A minibinder against a DUF4347 domain-containing protein from Lyngbya aestuarii

An isoleucine on a short strand near the target's C terminus lay at the centre of the binding site, where it offered a binder both backbone hydrogen bonding and a nonpolar side chain. The target was a DUF4347 domain-containing protein from Lyngbya aestuarii, possibly a single domain of it, and the binder was a 71-residue minibinder. Every structure and binding outcome described here was computed, not measured.

Target sequence: MNPTKTDILVVIDAQVEEAEKLFKGVVTQAKAIVIDPNKDGVEQITEAIKENSNISEIQIISHGSPGCLQLGNSELSLETLNRYANSLQTWSVSSLLLYGCNVAAGDAGVEFIEKLGKITGAKIAASANKIGYSALGGDWNLEVKTEEFEVSLALTLDAIANYKFTFPRPIEIRNEDIINLQES

Starting binder sequence: QERISLDQMSEKELEKLFKFFLKKAKKGEDLGNIEELLFQVEQDEKMKYLFRKIFSKKDIEILEKAAEKAQ

Predicted starting complex, target first:
């Protein structure tokens, strides 16, 4: 067995804007999945790893907030790490690249990536800033790392250049309140 | 529930949203995502400028105090 072979799994949460376009933009050398929004996202990643031998790096594209990634019908966050510890420990990957806005921001963000790294045994890269379209203040740099390692997004340059969104946590407003908001 | 992205809102829409939350804060109503909203405002120079242009220091303190309570 050769454990040093690198295979990349790109995970795209379905609630990210134009998720199918991003999926089609994944480089041919990488595997990609789009997370079913009606199922647990962490468990879907876990199953995908079981079905694909030699995955050594996971790249996650999802809506984010400090210490939180939105994945399917659940979240991977400071508050859910212990719930997912058994699943996370089975991943056996060398690195995790977290392409979610603000995931590494603040004390919560730093604590989250440190604990995730300890549970998975993986090197973690994330951002304390917006991810995505530069005109909306984003970029694709993962400047916060648990240790130094090379980071490279497995999307084509055209897919990156044509993507016009960012991934901050959406604000939830009741439908009743939307009407009041619009009338001012 | 409706999910909205602050990045895609016009200045007029953002002003309405900010005033909506201030009104609810003054009434003592549940503000839900107010901590996330304030965080995103602080991360965006355009939103930060608009927020501080629209609101007095007293209004901002009302929102920040409400955010501490909304935990």
């Amino acid at each position: 067995m050769n454990p040093t072979k690198t295979d990349i799994l790109v995970v795209i949460d379905a609630q990210v804007e134009e998720a199918e376009k991003l999926f089609k933009g994944v480089v041919t050398q990488a595997k990609a999945i789009v997370i079913d929004p009606n199922k647990d996202g962490v468990e879907q990643i876990t199953e995908a790893i079981k079905e694909n031998s030699n995955i050594s790096e996971i790249q996650i594209i999802s809506h984010g907030s400090p210490g939180c990634l939105q994945l399917g019908n659940s979240e991977l966050s400071l508050e859910t790490l212990n719930r997912y510890a058994n699943s996370l420990q089975t991943w056996s990957v060398s690195s995790l690249l977290l392409y979610g806005c603000n995931v590494a921001a603040g004390d919560a963000g730093v604590e989250f990536i440190e604990k995730l790294g300890k549970i998975t045994g993986a090197k973690i890269a994330a951002s304390a800033n917006k991810i995505g379209y530069s005109a909306l203040g984003g970029d694709w740099n993962l400047e916060v790392k648990t240790e130094e390692f090379e980071v490279s997004l497995a999307l084509t340059l055209d897919a990156i250049a044509n993507y016009k969104f960012t991934f901050p946590r959406p604000i939830e407003i009741r439908n009743e309140d939307i009407i009041n908001l619009q009338e001012s | 529930q409706e999910r909205i992205s602050l990045d895609q809102m016009s200045e007029k829409e953002l002003e309405k949203l900010f005033k909506f939350f201030l009104k609810k804060a003054k009434k003592g109503e549940d503000l839900g995502n107010i901590e996330e909203l304030l965080f995103q405002v602080e991360q965006d120079e355009k939103m930060k400028y608009l927020f501080r242009k629209i609101f007095s220091k007293k209004d901002i303190e009302i929102l920040e105090k409400a955010a501490e309570k909304a935990q």

In the starting model, the binder's N-terminal strand paired with that isoleucine, Ile171, and with nearby Ile173. The binder's first helix rested against Asp177 and Leu181 in a target helix, while its second lay across target Pro66, Asn102, Ala105, Arg169 and Ile171. Binder Asp7 and Asp44 formed salt bridges with target Lys130. Each variant carried one change to the binder and was compared with the current lead, which at first was the starting design.

1. Arg3Asn was predicted to be harmful. On the binder's strand, Arg3 had hydrogen-bonded to target Gln70, packed against Pro170 and formed a salt bridge with Glu172. Asparagine is much shorter and uncharged, and it probably could not span these partners. The variant could not be placed reliably on the target, so this explanation rests on the original contacts. Arginine was kept.

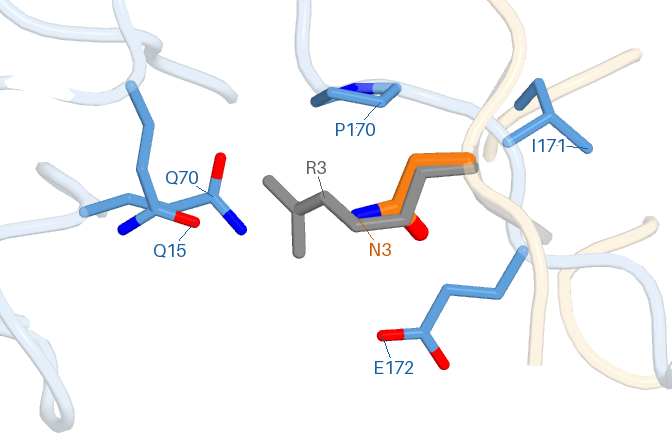
Arg3Asn is shown with the old side chain in gray, the new one in orange and target residues, including Gln70, Pro170 and Glu172, in blue. Only one of the repeated predictions is pictured each time, with dashes for its possible hydrogen bonds; the text counts only contacts that most of the models share.

2. With Asp44Tyr, predicted binding was much weaker. Asp44, in a binder loop just after the second helix, had paired its negative charge with target Lys130. Tyrosine removed that charge and introduced a bulky ring. Either could have been responsible, and the modelled complex was too uncertain to separate them. The change was dropped.

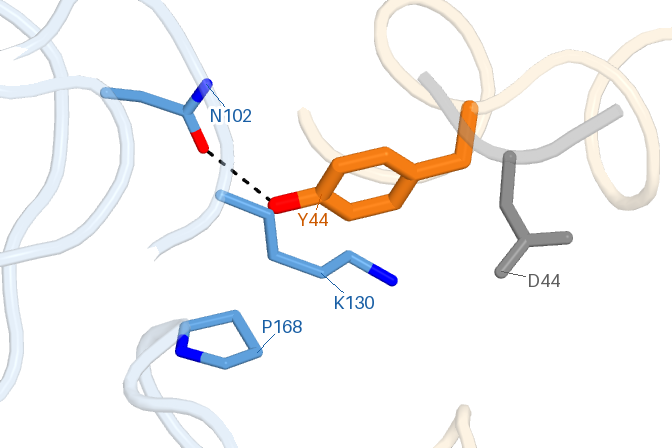
Asp44Tyr is shown beside target Asn102, Lys130 and Pro168.

3. Lys24Glu was predicted to be harmless, though it brought no gain. Lys24, on the binder's first helix, had formed a salt bridge with target Asp177 while sitting close to the like charge of Arg174. Glutamate made no lasting contact with the target. The attraction and repulsion felt by lysine may have roughly cancelled, so that losing both cost little. The current lead retained Lys24.

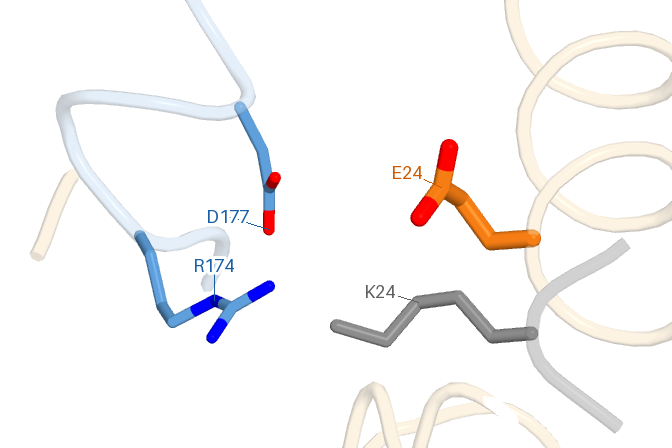
Lys24Glu is shown with target Arg174 and Asp177.

4. The calculation strongly disfavored Gln40Glu. From the binder's second helix, Gln40 had hydrogen-bonded to the backbone of target Arg169. Glutamate has almost the same shape, but it replaces the amide with a charged group that cannot normally donate a hydrogen bond. No dependable binding geometry emerged, and a plausible inference was that this spot needed the neutral amide. Gln40 stayed.

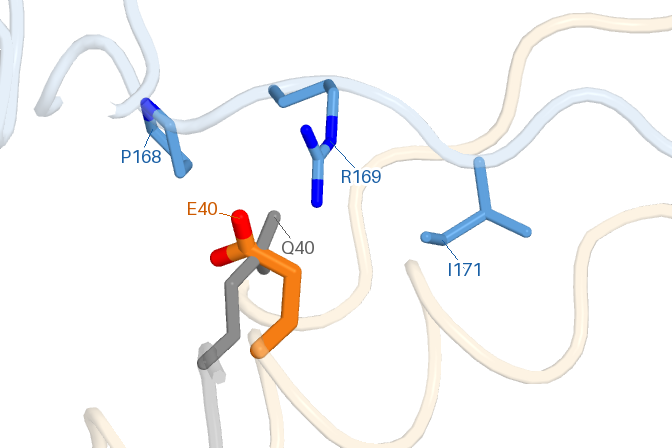
Gln40Glu is shown near target Pro168, Arg169 and Ile171.

5. Gln43Trp was expected to reduce affinity sharply. Gln43, also on the second helix, had only grazed target Asn102, Ala128 and Asn129, and such slight contacts did not account for so large a loss. The tryptophan ring may have been too big for the space, although the position of this variant on the target was too doubtful to establish a clash. It was not carried forward.

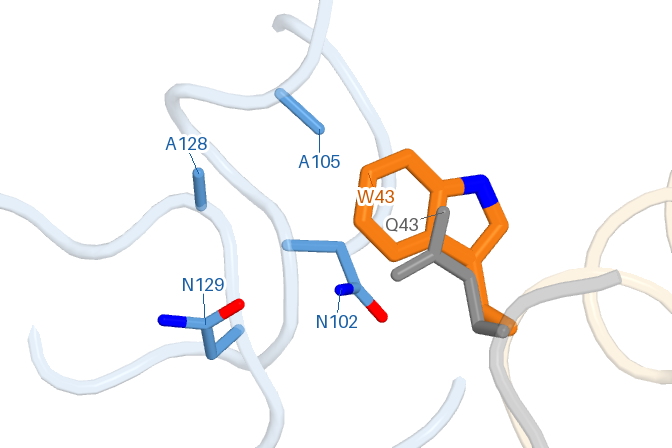
Gln43Trp is shown with target Asn102, Ala105, Ala128 and Asn129.

6. The Arg3His variant was predicted to bind more weakly than the current lead. As with asparagine at this strand position, the calculation did not settle on a trustworthy complex. Histidine can form hydrogen bonds, but it is shorter than arginine and mostly neutral. Both results suggested that reach, positive charge or both mattered for lying along target Pro170 and engaging the polar residues around it. Arg3 again remained.

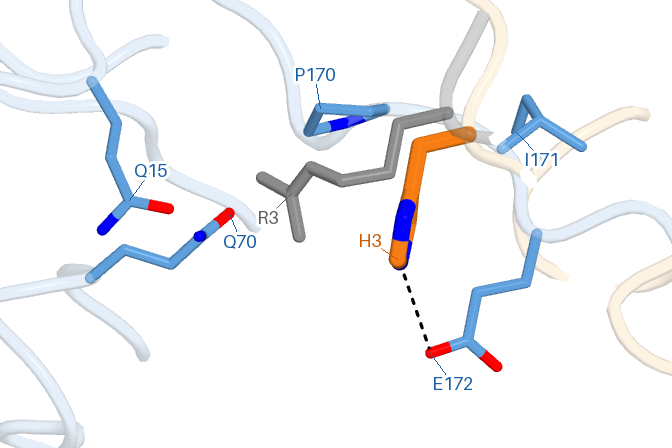
Arg3His is shown among target Gln15, Gln70, Pro170 and Glu172.

7. Phe39Leu was disfavored by the calculation. Phe39, on the binder's second helix, had packed against target Pro66, Asn102 and Ala105. Leucine is also hydrophobic, but it lacks the broad, flat ring that commonly packs well on proline. It may have covered this patch less completely, though its contacts could not be assigned with confidence. Phenylalanine was retained.

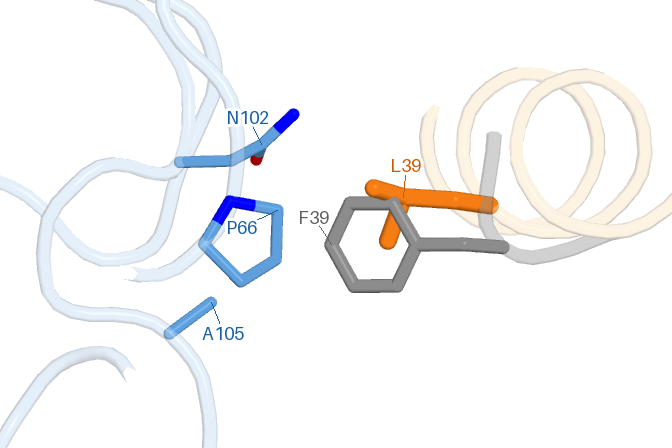
Phe39Leu is shown against target Pro66, Asn102 and Ala105.

8. Glu2Lys left predicted binding about the same. At this position on the binder's strand, both residues made a backbone-to-backbone hydrogen bond with target Ile173 and packed on Ile178. Reversing the charge thus preserved the contacts, which suggested that the charged tip contributed little. The current lead was unchanged.

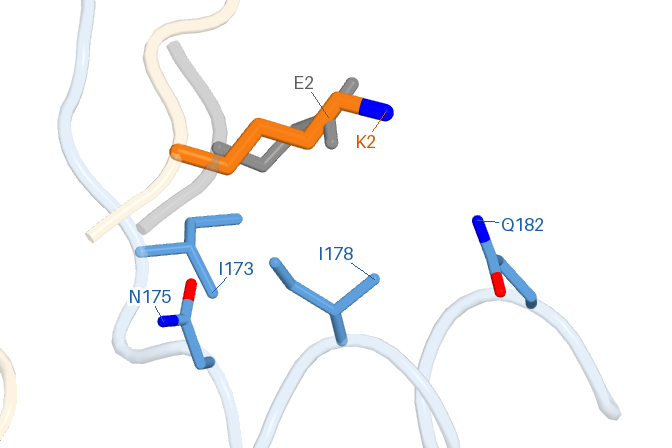
Glu2Lys is shown with target Ile173, Asn175, Ile178 and Gln182.

9. Gln40Met was predicted to be very harmful. Methionine is neutral and similar in length to glutamine, but its side chain cannot reproduce the amide's hydrogen bond to the backbone of target Arg169. The resulting model was again unreliable. Since a charged and a nonpolar replacement both fared badly at this helix position, loss of the amide was the simplest shared explanation. The change was discarded.

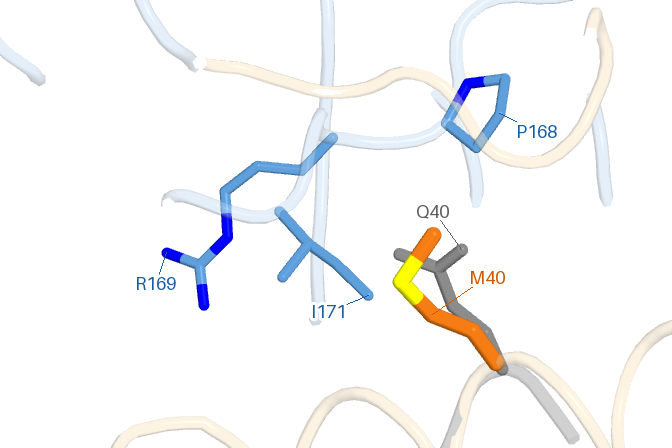
Gln40Met is shown beside target Pro168, Arg169 and Ile171.

10. Glu2Ser was expected to have little effect on affinity. Serine kept the strand pairing with target Ile173 and the packing on Ile178, and it added hydrogen bonding to Asn175, partly through backbone atoms. These additions gave no predicted advantage, perhaps because polar groups near the end of the binder could be satisfied equally well by water. Glu2 was left in place.

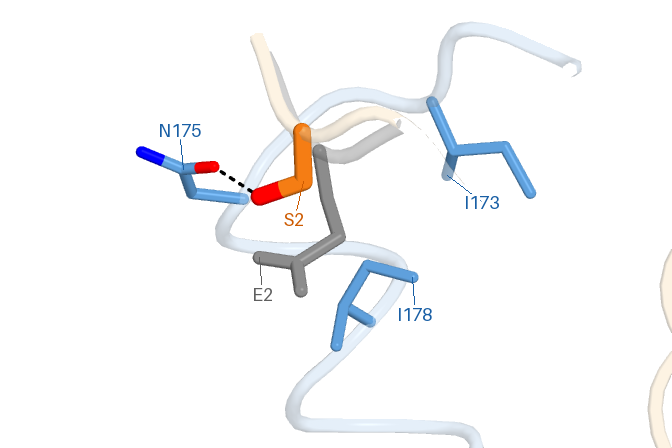
Glu2Ser is shown with target Ile173, Asn175 and Ile178.

11. Glu2His was neither favored nor disfavored by the calculation. Like glutamate, histidine paired through its backbone with target Ile173 and packed against Ile178. Acidic, basic, small and ring-shaped side chains had now performed alike here, which implied that the position contributed mainly through its backbone. The starting design remained the current lead.

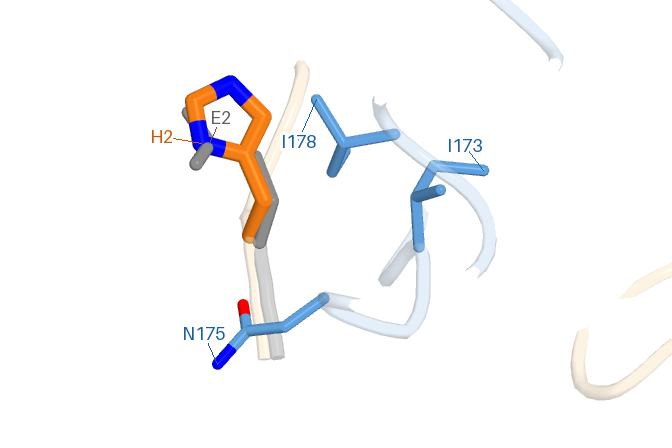
Glu2His is shown next to target Ile173, Asn175 and Ile178.

12. Glu36Met was expected to enhance affinity. Glu36, on the binder's second helix, had packed against target Arg169 and Ile171 without forming a salt bridge to the arginine. Methionine packed on the same residues, and its flexible, nonpolar side chain probably suited the isoleucine and the hydrocarbon stem of the arginine better than a carboxylate did. Elsewhere, binder Phe21 came into contact with target Ile171, while binder Asp30 moved near the like charge of target Asp177. This variant became the current lead.

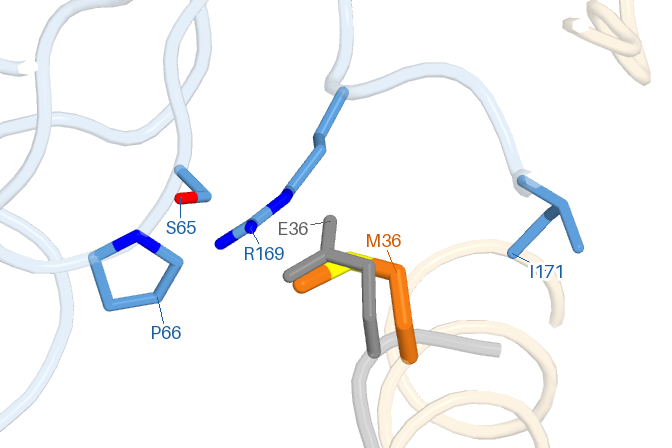
Glu36Met is shown with target Ser65, Pro66, Arg169 and Ile171.

13. Predicted binding was essentially unchanged by Phe20Trp. On the binder's first helix, Phe20 had packed against target Asp177 and Leu181, whereas tryptophan packed against Leu181 alone. Either aromatic ring apparently covered the leucine adequately, and the larger one found no additional partner. The current lead kept Phe20 along with Met36.

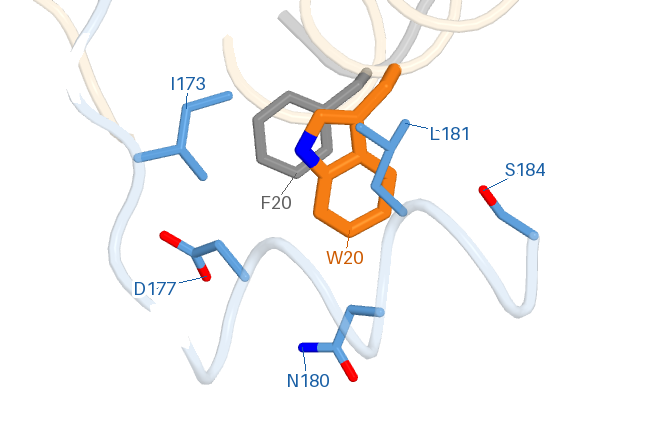
Phe20Trp is shown near target Ile173, Asp177, Asn180 and Leu181.

14. For Leu37Ala, predicted binding was weaker. Leu37, on the second helix, had made only marginal contact with target Ile171, and alanine actually packed against it, so the local contacts did not explain the loss. Other parts of the interface shifted. Binder Ile4 gained packing on target Ile171, and binder Met36 on target Ser65, while binder Asp30 moved away from target Asp177. However, binder Phe21 lost its packing on Ile171, and binder Gln8 lost a hydrogen bond to target Glu17. Leucine may have helped hold neighbouring binder side chains in position, and it was kept.

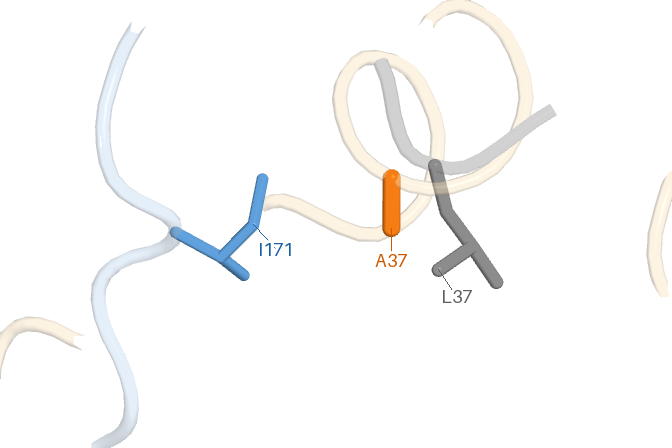
Leu37Ala is shown beside target Ile171.

15. The Ser5Val variant was predicted to bind much more tightly. Ser5, in the loop just after the binder's strand, had merely brushed target Glu17. Valine packed against target Pro168 and Pro170, and its branched hydrocarbon probably covered these nonpolar rings in a way the small, polar serine could not. Binder Gln8 also gained packing on target Glu17. Binder Arg3 lost its salt bridge with target Glu172, which suggested that this ion pair was dispensable, at least with valine present. The variant, carrying Ser5Val + Glu36Met, became the current lead.

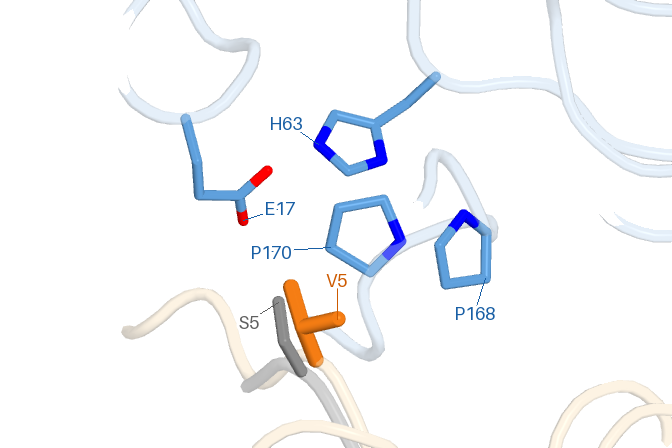
Ser5Val is shown with target Glu17, His63, Pro168 and Pro170.

16. Ile4Phe was predicted to be helpful. On the binder's strand, Ile4 had made a backbone hydrogen bond with target Ile171 and packed on Ile173. Phenylalanine preserved both interactions and also reached Ile178 and Leu181, so the larger ring appeared to fill a hydrophobic space between the target's strand and helix. New packing also arose between binder Arg3 and target Glu172, binder Leu17 and target Leu181, and binder Phe20 and target Asn180. The change was carried forward.

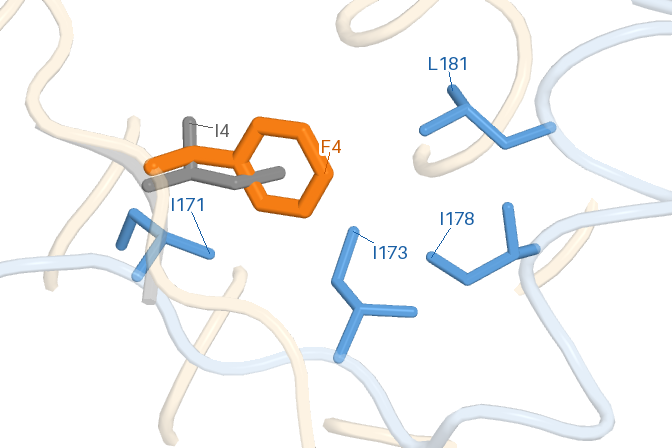
Ile4Phe is shown among target Ile171, Ile173, Ile178 and Leu181.

The best design overall carried Ile4Phe + Ser5Val + Glu36Met. Its predicted binding was much stronger than that of the starting design, and its interface was modelled with confidence.

Final binder sequence: QERFVLDQMSEKELEKLFKFFLKKAKKGEDLGNIEMLLFQVEQDEKMKYLFRKIFSKKDIEILEKAAEKAQ

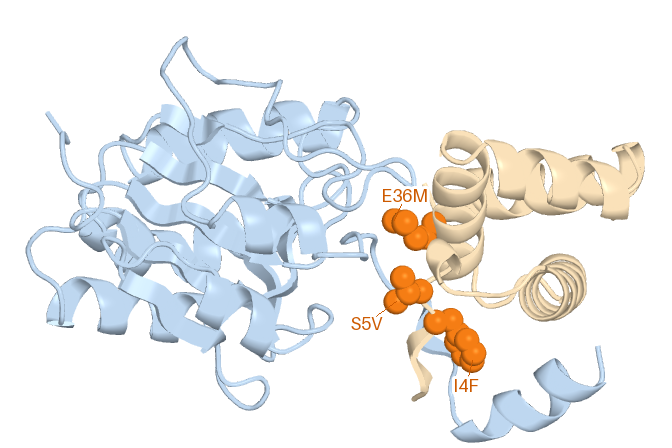
The whole final complex is shown with the target in pale blue, the binder in pale orange and the side chains changed by Ile4Phe + Ser5Val + Glu36Met as orange spheres.

Taken together, the predictions favored a binder that paired a strand with target Ile171 and Ile173 and covered the surrounding nonpolar surface. On the binder, this meant an aromatic ring at position 4 reaching target Ile178 and Leu181, a compact hydrophobic residue at position 5 against Pro168 and Pro170, and a flexible nonpolar residue at position 36 against Arg169 and Ile171. Phenylalanine was preferred to leucine at position 39, over target Pro66.

Among the binder's polar residues, the predictions favored keeping the Gln40 amide at the backbone of target Arg169, Asp44, which originally faced target Lys130, and the long Arg3 side chain along target Pro170. Binder position 2 accepted varied side chains, position 20 accepted either aromatic residue tested, and position 24 tolerated a charge reversal. The changes to avoid, according to the calculations, were replacing the amide at position 40, putting bulky rings at positions 43 or 44, and shortening the side chains at positions 3, 37 or 39.